# Designing an antibody Fv against an OmpR family regulator

This site poses a mixed chemical problem: its helices and loops set charged side chains, which are costly to strip of water, beside exposed nonpolar ones. The target is a DNA-binding response regulator of the OmpR family.

Target sequence: MPYTILVADDEPAIRTMLEVILSADGHEIVAVPDGKAALDYLRDHTPDVMLLDIKMPHMDGFEICSRVKRVKRLRDTPVLLLTGFDDDQTRDHAKLVGADDIVYKPLSGKNLRGRVNQLVAARRP

Starting Fv: VH: QVQLVQSGAEVKKPGASVKVSCKAFGYTFIFSPIHWVRQAPGQGLEWVGWISARSGLTNYAQKFQGRVTMTRDTSISTAYMELSRLRSDDTAVYYCARLTVNPDVKHIWGQGTMVTVSS VL: DIQMTQSPSSVSASVGDRVTIACRASESIEDFLNWYQQRPGKAPQLLIYAASNLESGVPSRFSGSGSGTDFTLTINSLQPEDFATYYCQQLFSPLYTFGGGTKLEIK

Here is the predicted structure of the unmutated complex.
């Protein structure tokens, strides 16, 4: 079943790789290069899932996640944070902002598709 | 107790620079950005900019671009705002603040730092 | 930058009155609008977040409404302690902006 997936990452190679990985299941991918572009998209659109790099220009993934989770239209959209850092502070921060999952770089295509599909299937009514 | 404590009042001449510090207590400093807001005597609130405590990424209001520099030192949970080429209309109380869209994180304001620019 | 226009700039009212303060954004900010109260010589305090939600400890006589570009703060049954300046602020853009403020004076 196709979903619309917002992907925000400031590295073009990562955006291209995520598009390839996630398009394999037939999903529509909206890839944006920074937090401002992510906010602009979210002004008028409700994706089925969001993949947000933590470290981005203008507004980081933690801040975007906080915004998504407080807006009624967006709060039930699953948010996966992408990071190269696996430490306690990053995990605690992700929990504070209400992220649904953390995915650590480098990415596994099969694993990532599985996590995305699982989160969308578990969405609250 | 969660609080932001700022450095003391400054008196400067036009053309000088000022650096105000803001030390965080009672919360994990890197979890929230630090905002800087000023208020000239008898005037409204004016947002200067913010710094990510985690990464050091900054956003400045257009008016201050090129004159303001925000930094932080995570080892001592302290943010700094430096304003250069001071003019008499930079006379204001400068606040640091934790301002957030996250309803689970309370807004906290520092006590303010009076910066007076006089000839 | 998103401009925030606040009106009126000042208002005089009596204890027990209803007061309404308006705030307009130059472009849609959805509900990313906060209201602050500032007493003379004090730092501002958050009253309302997300346009309509009361911050913890704020009296129920305060209410906020609106979305998009037009917002209001209403104070029902004005009390002596409500004498202060009120600011709206948008948090939609990474570049935050405040309204010009509304000074509430008790007659």
């Amino acid at each position: 079943m196709p979903y619309t997936i917002l992907v925000a990452d400031d590295e073009p190679a990562i955006r291209t790789m995520l598009e390839v990985i996630l398009s394999a299941d037939g999903h529509e991918i909206v890839a944006v290069p920074d937090g401002k572009a992510a906010l602009d998209y979210l002004r008028d659109h409700t994706p089925d899932v969001m993949l947000l790099d933590i470290k981005m220009p203008h507004m980081d993934g933690f801040e975007i996640c906080s915004r998504v989770k407080r807006v009624k239209r967006l709060r039930d959209t699953p948010v996966l944070l992408l990071t190269g850092f696996d430490d306690d502070q990053t995990r605690d921060h992700a929990k504070l902002v209400g992220a649904d999952d953390i995915v650590y770089k480098p990415l596994s295509g099969k694993n990532l598709r599985g996590r995305v599909n699982q989160l969308v299937a578990a969405r609250r009514p | 107790q969660v609080q932001l404590v700022q450095s003391g009042a400054e008196v400067k001449k036009p053309g000088a620079s000022v650096k105000v510090s803001c030390k965080a207590f009672g919360y994990t400093f890197i979890f929230s950005p630090i905002h800087w807001v000023r208020q000239a005597p008898g005037q409204g609130l004016e947002w200067v900019g913010w710094i990510s405590a985690r990464s050091g990424l900054t956003n400045y209001a257009q008016k201050f671009q090129g004159r303001v520099t925000m930094t932080r030192d995570t080892s001592i949970s302290t943010a700094y705002m430096e304003l250069s080429r001071l003019r008499s209309d930079d006379t204001a109380v400068y606040y640091c603040a934790r301002l957030t869209v996250n309803p689970d994180v309370k807004h906290i304001w520092g006590q303010g730092t009076m910066v007076t620019v006089s000839s | 930058d998103i401009q925030m226009t606040q009106s009126p700039s000042s208002v005089s009212a009596s204890v027990g009155d209803r007061v309404t303060i308006a705030c307009r954004a130059s472009e849609s900010i959805e509900d990313f609008l906060n209201w602050y109260q500032q007493r003379p010589g004090k730092a501002p305090q958050l009253l309302i977040y997300a346009a309509s939600n009361l911050e913890s400890g704020v009296p129920s006589r305060f209410s906020g409404s609106g979305s998009g570009t037009d917002f209001t703060l209403t104070i029902n049954s004005l009390q002596p302690e409500d004498f202060a300046t009120y600011y709206c602020q948008q948090l939609f853009s990474p570049l935050y902006t405040f309204g010009g403020g509304t000074k509430l004076e008790i007659k």

Numbering is sequential along each chain. Binder residues are labelled heavy or light, and all others belong to the target. Every structure and outcome here is computed from a predicted interface, not measured. Each mutant is built from and compared with the baseline, the best design so far.

## Glutamate in place of light Asp31

Light Asp31, in CDR-L1, grazes target Arg70. Should the glutamate mutant be considered a predicted downgrade from the baseline?

Result: No, a predicted upgrade, and it becomes the baseline. Glutamate only brushes target Val71 and Lys72, so the benefit may be indirect. Heavy Pro103 now meets Arg70, light Tyr96 hydrogen-bonds to Arg67, and light Phe92 reaches Leu39 while losing its backbone hydrogen bond to Arg67.

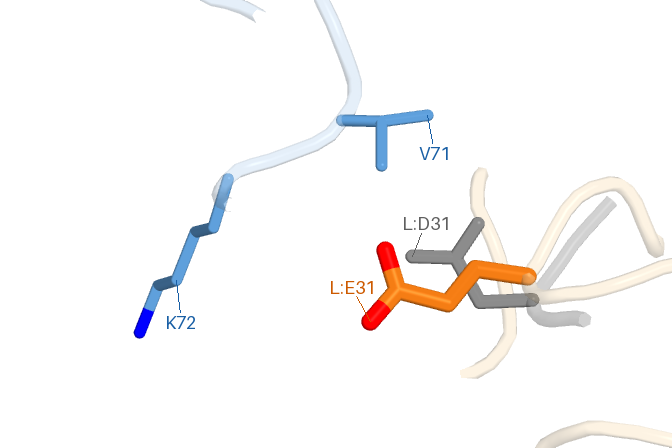
Glutamate (orange) in place of light Asp31 (gray), with target Val71 and Lys72 (blue). In every panel, a dashed line is a polar contact in that particular model; the text follows the consensus of the predictions, so the two can differ.

## Arginine in place of heavy Leu57, leucine of heavy Pro103, glycine of light Ser28

Heavy Leu57 rests on target Pro57 and His58, heavy Pro103 touches Arg70, and light Ser28 makes a backbone hydrogen bond to Arg43. Can we order this mutant without expecting weaker binding?

Result: No, predicted binding drops sharply, and the baseline stays. No reliable pose emerges, so contacts cannot tell us which substitution is responsible.

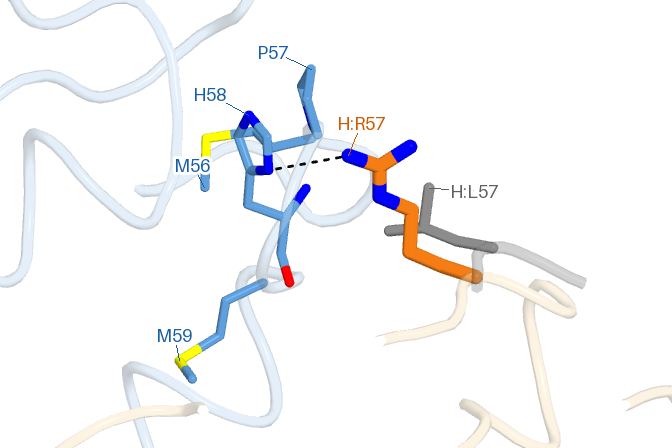
Arginine in place of heavy Leu57, with target Met56, Pro57, His58 and Met59.

## Threonine in place of heavy Ile30, tyrosine of heavy Leu57, aspartate of light Glu30

Heavy Ile30 touches target Gln89, heavy Leu57 covers Pro57 and His58, and light Glu30 forms a salt bridge with Arg73. Would this mutant be expected to outcompete the baseline?

Result: No, it is predicted to lose badly and is set aside. Its placement is uncertain, and with three loops changed together, no single substitution can be blamed.

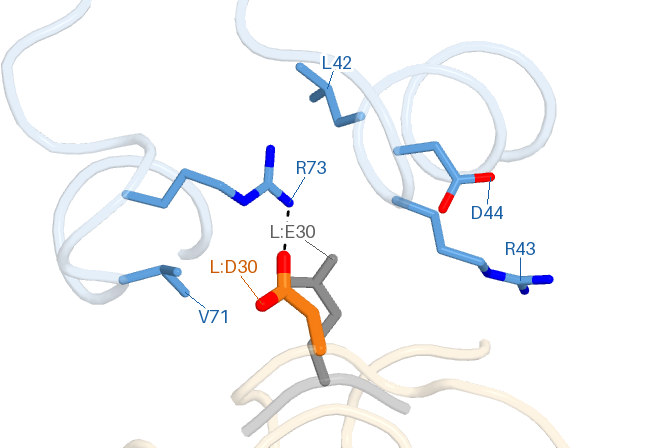
Aspartate in place of light Glu30, with target Arg43, Val71 and Arg73.

## Glutamine in place of heavy Arg54, tyrosine of heavy Pro103, alanine of light Glu27

Heavy Arg54 lies against target Phe62 and hydrogen-bonds to His93, heavy Pro103 meets Arg70, and light Glu27 pairs with Arg43. Do these substitutions improve predicted binding?

Result: No, they make it far worse, and the baseline stands. The model finds no convincing complex. Removing a hydrogen-bonding arginine, a loop-stiffening proline and a salt bridge together may be too much.

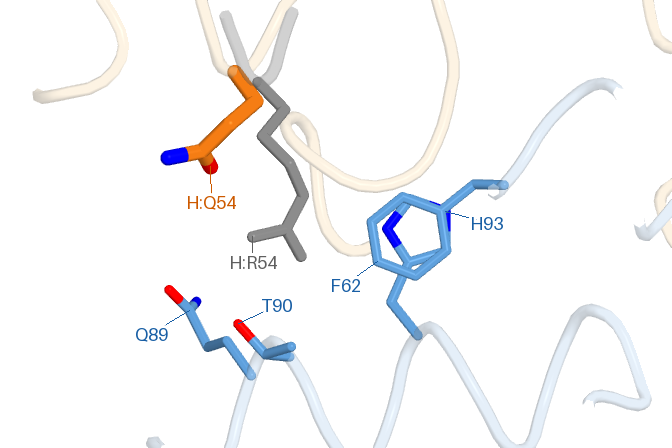
Glutamine in place of heavy Arg54, overlaid on the baseline pose, with target Phe62 and His93.

## Tryptophan in place of light Phe32

Light Phe32, in CDR-L1, sits against target Arg67 and Val71. Does tryptophan favour predicted binding or disfavour it?

Result: It strongly disfavours modelled binding here, so phenylalanine stays. There is no dependable pose to inspect, but the larger ring may fit poorly among its present neighbours.

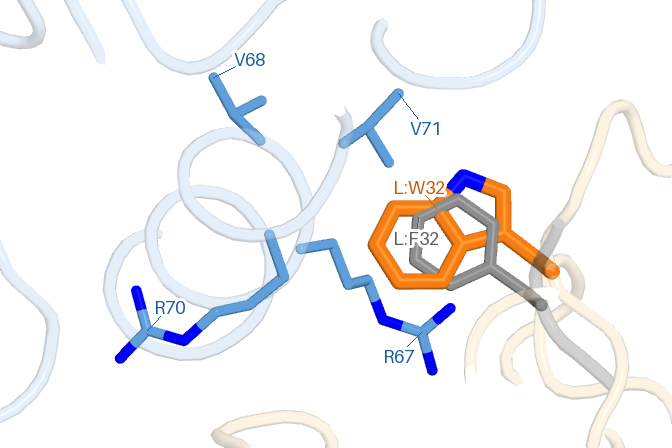
Tryptophan in place of light Phe32, with target Arg67, Arg70 and Val71.

## Aspartate in place of heavy Asn102, isoleucine of light Phe92, leucine of light Pro94

Heavy Asn102 hydrogen-bonds to target Arg70 and the backbone of Leu96. Light Phe92 touches Leu39 and Arg43, and light Pro94 touches His58 and Met59. What is the predicted binding outcome?

Result: A large predicted reduction, leaving the baseline unchanged. Without a settled pose, the three effects cannot be separated.

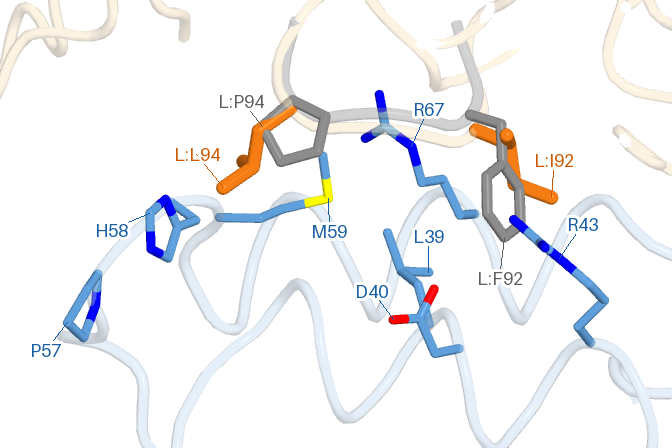
Isoleucine in place of light Phe92 and leucine of light Pro94, overlaid on the baseline pose, with target Leu39, Arg43 and Met59.

## Arginine in place of heavy Asn102

Heavy Asn102, in CDR-H3, links target Arg70 and the Leu96 backbone. Should the arginine mutant count as a predicted downgrade?

Result: Yes, a severe one, with no trustworthy pose, and asparagine stays. A long cation probably suits neither the short reach to that backbone nor the charge of Arg70.

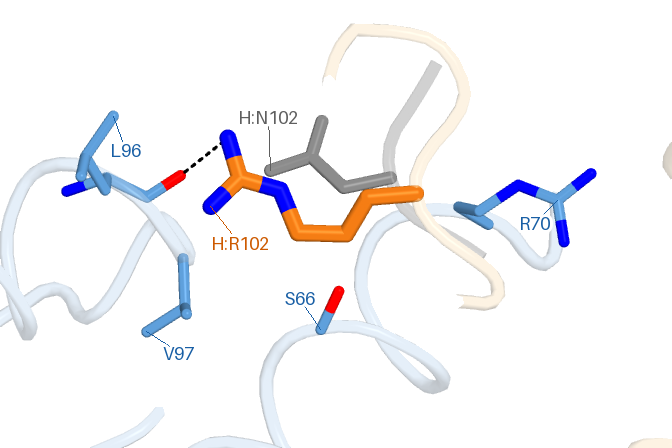
Arginine in place of heavy Asn102, with target Ser66, Arg70, Leu96 and Val97.

## Threonine in place of heavy Ser55, tyrosine of heavy Leu57

In CDR-H2, heavy Ser55 has no consistent partner, while heavy Leu57 touches target Pro57 and His58. Can we order this pair without expecting to lose binding?

Result: Yes, predicted binding improves, and both join the baseline. Threonine meets target Lys55, and tyrosine lies along Lys55, Met56 and Pro57. Broader coverage of this loop plausibly helps, though neither substitution is tested alone. Tyrosine also appeared in an earlier losing mutant, so a poor combination need not condemn each member.

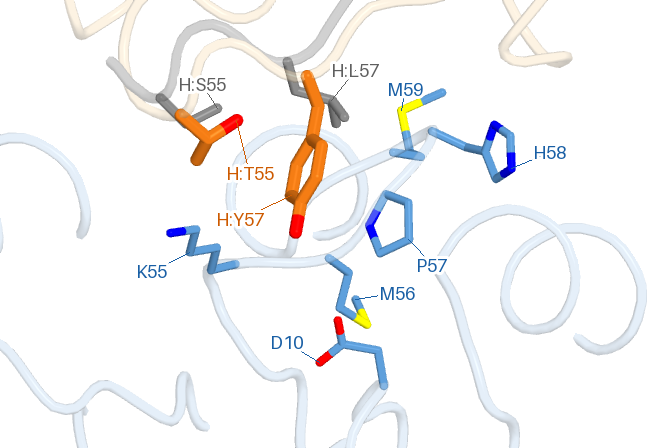
Threonine in place of heavy Ser55 and tyrosine of heavy Leu57, with target Lys55, Met56 and Pro57.

## Arginine in place of heavy Asn102, on the current baseline

Heavy Asn102 now holds only its hydrogen bond to the backbone of target Leu96. Would the arginine mutant be expected to outcompete this baseline?

Result: No, it is again predicted to lose heavily, lacks a clear pose and is dropped. The repeat suggests a local problem of size or charge that the CDR-H2 changes do not relieve.

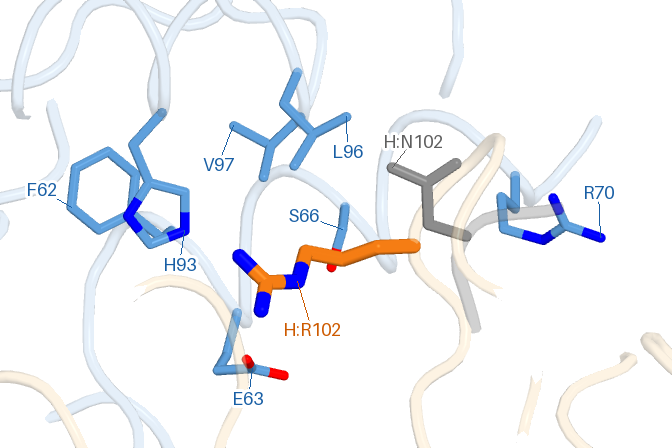
Arginine in place of heavy Asn102, with target Ser66, Arg70, His93 and Leu96.

## Leucine in place of heavy Phe31, glutamate of light Phe92, phenylalanine of light Ser93

Heavy Phe31 nestles among target Gln89, Asp92, His93 and Leu96, with a backbone hydrogen bond to His93. Light Phe92 contacts Leu39 and Arg43, and light Ser93 skims Met59. Does this combination improve predicted binding?

Result: No, computed binding is much worse, and nothing carries forward. Losing the well-surrounded ring of heavy Phe31 is a plausible cause, but no firm pose or single mutant confirms it.

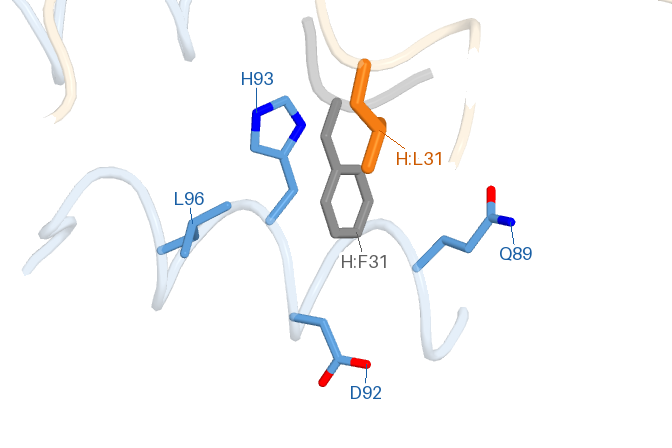
Leucine in place of heavy Phe31, with target Gln89, Asp92, His93 and Leu96.

## Arginine in place of light Phe92

Light Phe92, in CDR-L3, leans on target Leu39 and Arg43. Does arginine favour modelled binding or disfavour it?

Result: Neither, the prediction suggests, so the baseline stays. Arginine touches Leu39 and hydrogen-bonds to its backbone but brings positive charge near Arg43, while heavy Thr55 loses Lys55. Gains and costs may cancel.

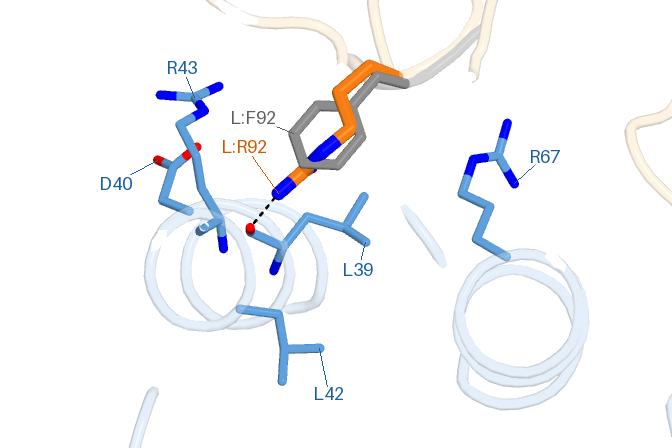
Arginine in place of light Phe92, with target Leu39 and Arg43.

## Aspartate in place of light Leu91

Light Leu91, in CDR-L3, engages target Arg67 through a backbone hydrogen bond. What is the predicted binding outcome of aspartate?

Result: A predicted improvement, and a new baseline. Aspartate keeps that bond and adds a salt bridge to target Arg70. Heavy Pro103 leaves Arg70, light Phe92 leaves Leu39, and light Pro94 trades His58 for Leu39. The new charge pair probably outweighs the lost packing.

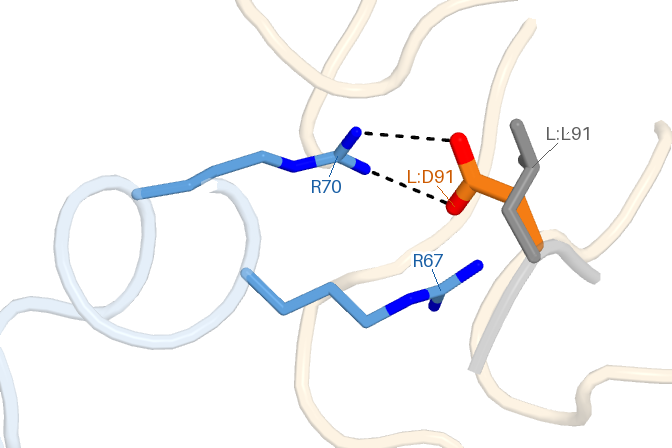
Aspartate in place of light Leu91, with target Arg67 and Arg70.

## Tryptophan in place of light Phe32, glutamate of light Phe92, isoleucine of light Pro94

Light Phe32 contacts target Arg67, Arg70 and Val71, light Phe92 meets Arg43, and light Pro94 touches Leu39 and Met59. Should this mutant be considered a predicted downgrade?

Result: No, a predicted upgrade, and all three enter the baseline. Tryptophan covers Arg70 and Val71, and isoleucine meets Lys36 and Met59. Glutamate forms a salt bridge with Arg43 and a backbone hydrogen bond to Arg67. Light Asp91 gains a backbone hydrogen bond to Arg70 as heavy Val101 loses one, and light Glu27 and light Glu30 lose their salt bridges.

Tryptophan fared badly alone, so its surroundings, now including light Asp91, probably matter. The gain belongs to the combination.

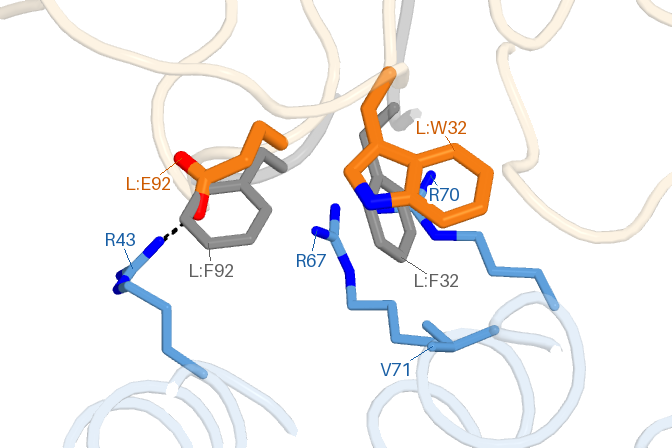
Tryptophan in place of light Phe32 and glutamate of light Phe92, with target Arg43, Arg67, Arg70 and Val71.

## Leucine in place of light Glu92

Light Glu92 pairs with target Arg43 and makes a backbone hydrogen bond to Arg67. Can we order the leucine mutant without expecting weaker binding?

Result: No, predicted binding drops, so glutamate stays. Leucine merely rests against Arg43, and light Asp91 loses its backbone bond to Arg70. The salt bridges of light Glu27 and light Glu30 return without making up the loss, suggesting that an acid is better placed at light 92.

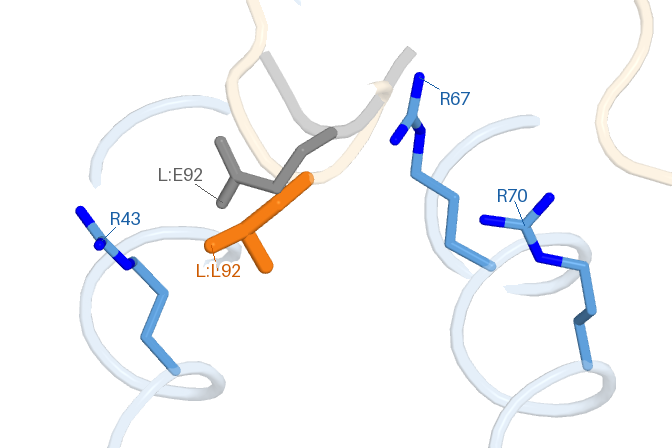
Leucine in place of light Glu92, with target Arg43, Arg67 and Arg70.

## Aspartate in place of light Glu31

Light Glu31 has no lasting target contact. Would restoring aspartate be expected to outcompete the baseline?

Result: No, it is predicted to lose, and glutamate remains. Aspartate gains a salt bridge to target Arg70, but light Asp91 loses its backbone bond there, heavy Asn59 stops packing against His58, and light Ile94 shifts from Met59 to Leu39. An added salt bridge may thus disturb a better arrangement.

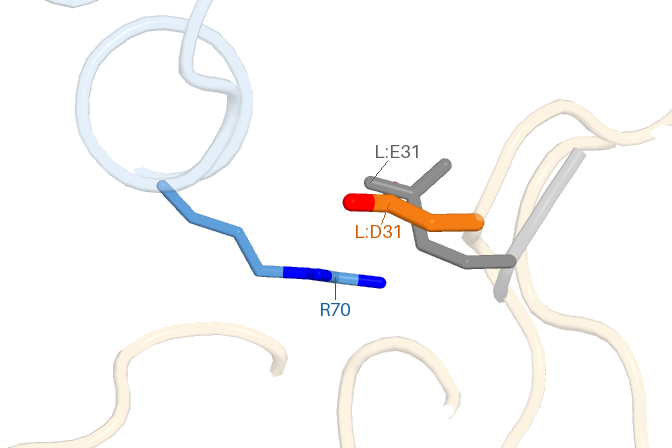
Aspartate in place of light Glu31, with target Arg70.

## Aspartate in place of both heavy Asn102 and light Ser93

Heavy Asn102 hydrogen-bonds to the backbone of target Leu96, and light Ser93 just reaches Arg67. Do the two acids improve predicted binding?

Result: No, they make it worse, and the baseline holds. Light Asp93 pairs with target Lys36, but heavy Asp102 only grazes Ser66, Leu96 and Val97. Light Asp91 and light Glu92 lose backbone bonds to Arg70 and Arg67, respectively. Unlike asparagine, charged aspartate cannot donate a hydrogen bond to a backbone carbonyl, which may contribute, although neither substitution is isolated.

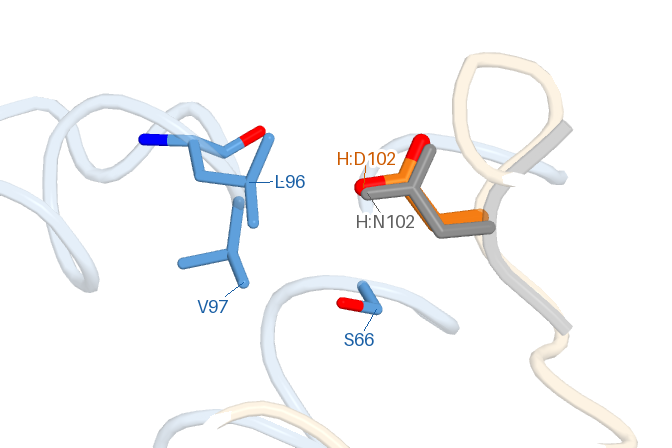
Aspartate in place of heavy Asn102, with target Ser66, Leu96 and Val97.

## What this target wants from a binder

The best design carries heavy Thr55 and Tyr57 with light Glu31, Trp32, Asp91, Glu92 and Ile94. Its interface is confidently modelled, and its predicted binding is far better than that of the starting Fv.

Final Fv: VH: QVQLVQSGAEVKKPGASVKVSCKAFGYTFIFSPIHWVRQAPGQGLEWVGWISARTGYTNYAQKFQGRVTMTRDTSISTAYMELSRLRSDDTAVYYCARLTVNPDVKHIWGQGTMVTVSS VL: DIQMTQSPSSVSASVGDRVTIACRASESIEEWLNWYQQRPGKAPQLLIYAASNLESGVPSRFSGSGSGTDFTLTINSLQPEDFATYYCQQDESILYTFGGGTKLEIK

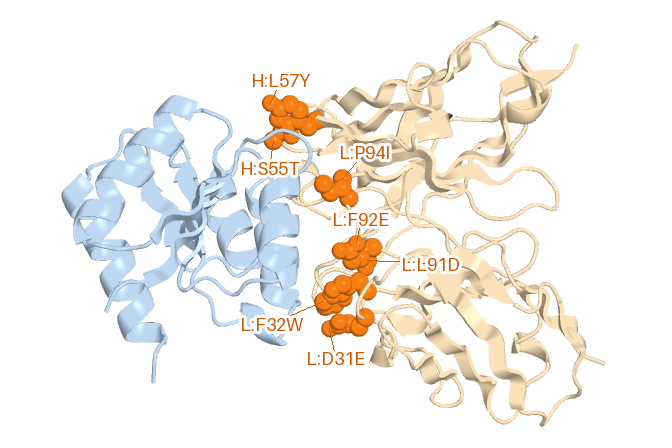
The final complex, with the target pale blue, the binder pale orange and side chains that differ from the start as orange spheres.

On the light chain, the predictions favour well-placed acids: Asp91 facing target Arg70 and Glu92 facing target Arg43, both with backbone bonds to target Arg67. In that setting, light Trp32 and light Ile94 supply nonpolar packing. Glutamate is preferred to aspartate at light 31, apparently indirectly.

On the heavy chain, they favour designs with aromatic Phe31 against the helix bearing target His93, Tyr57 along the loop bearing target Met56, and the small amide of Asn102 at the target Leu96 backbone. Heavy Arg54 on target Phe62 and heavy Val101 against target Ser66, Arg67 and Arg70 persist from the start.

The predictions argue against arginine at heavy 102, leucine in place of light Glu92, and tryptophan at light 32 without accompanying changes. They also caution against adding a salt bridge at the expense of existing backbone hydrogen bonds.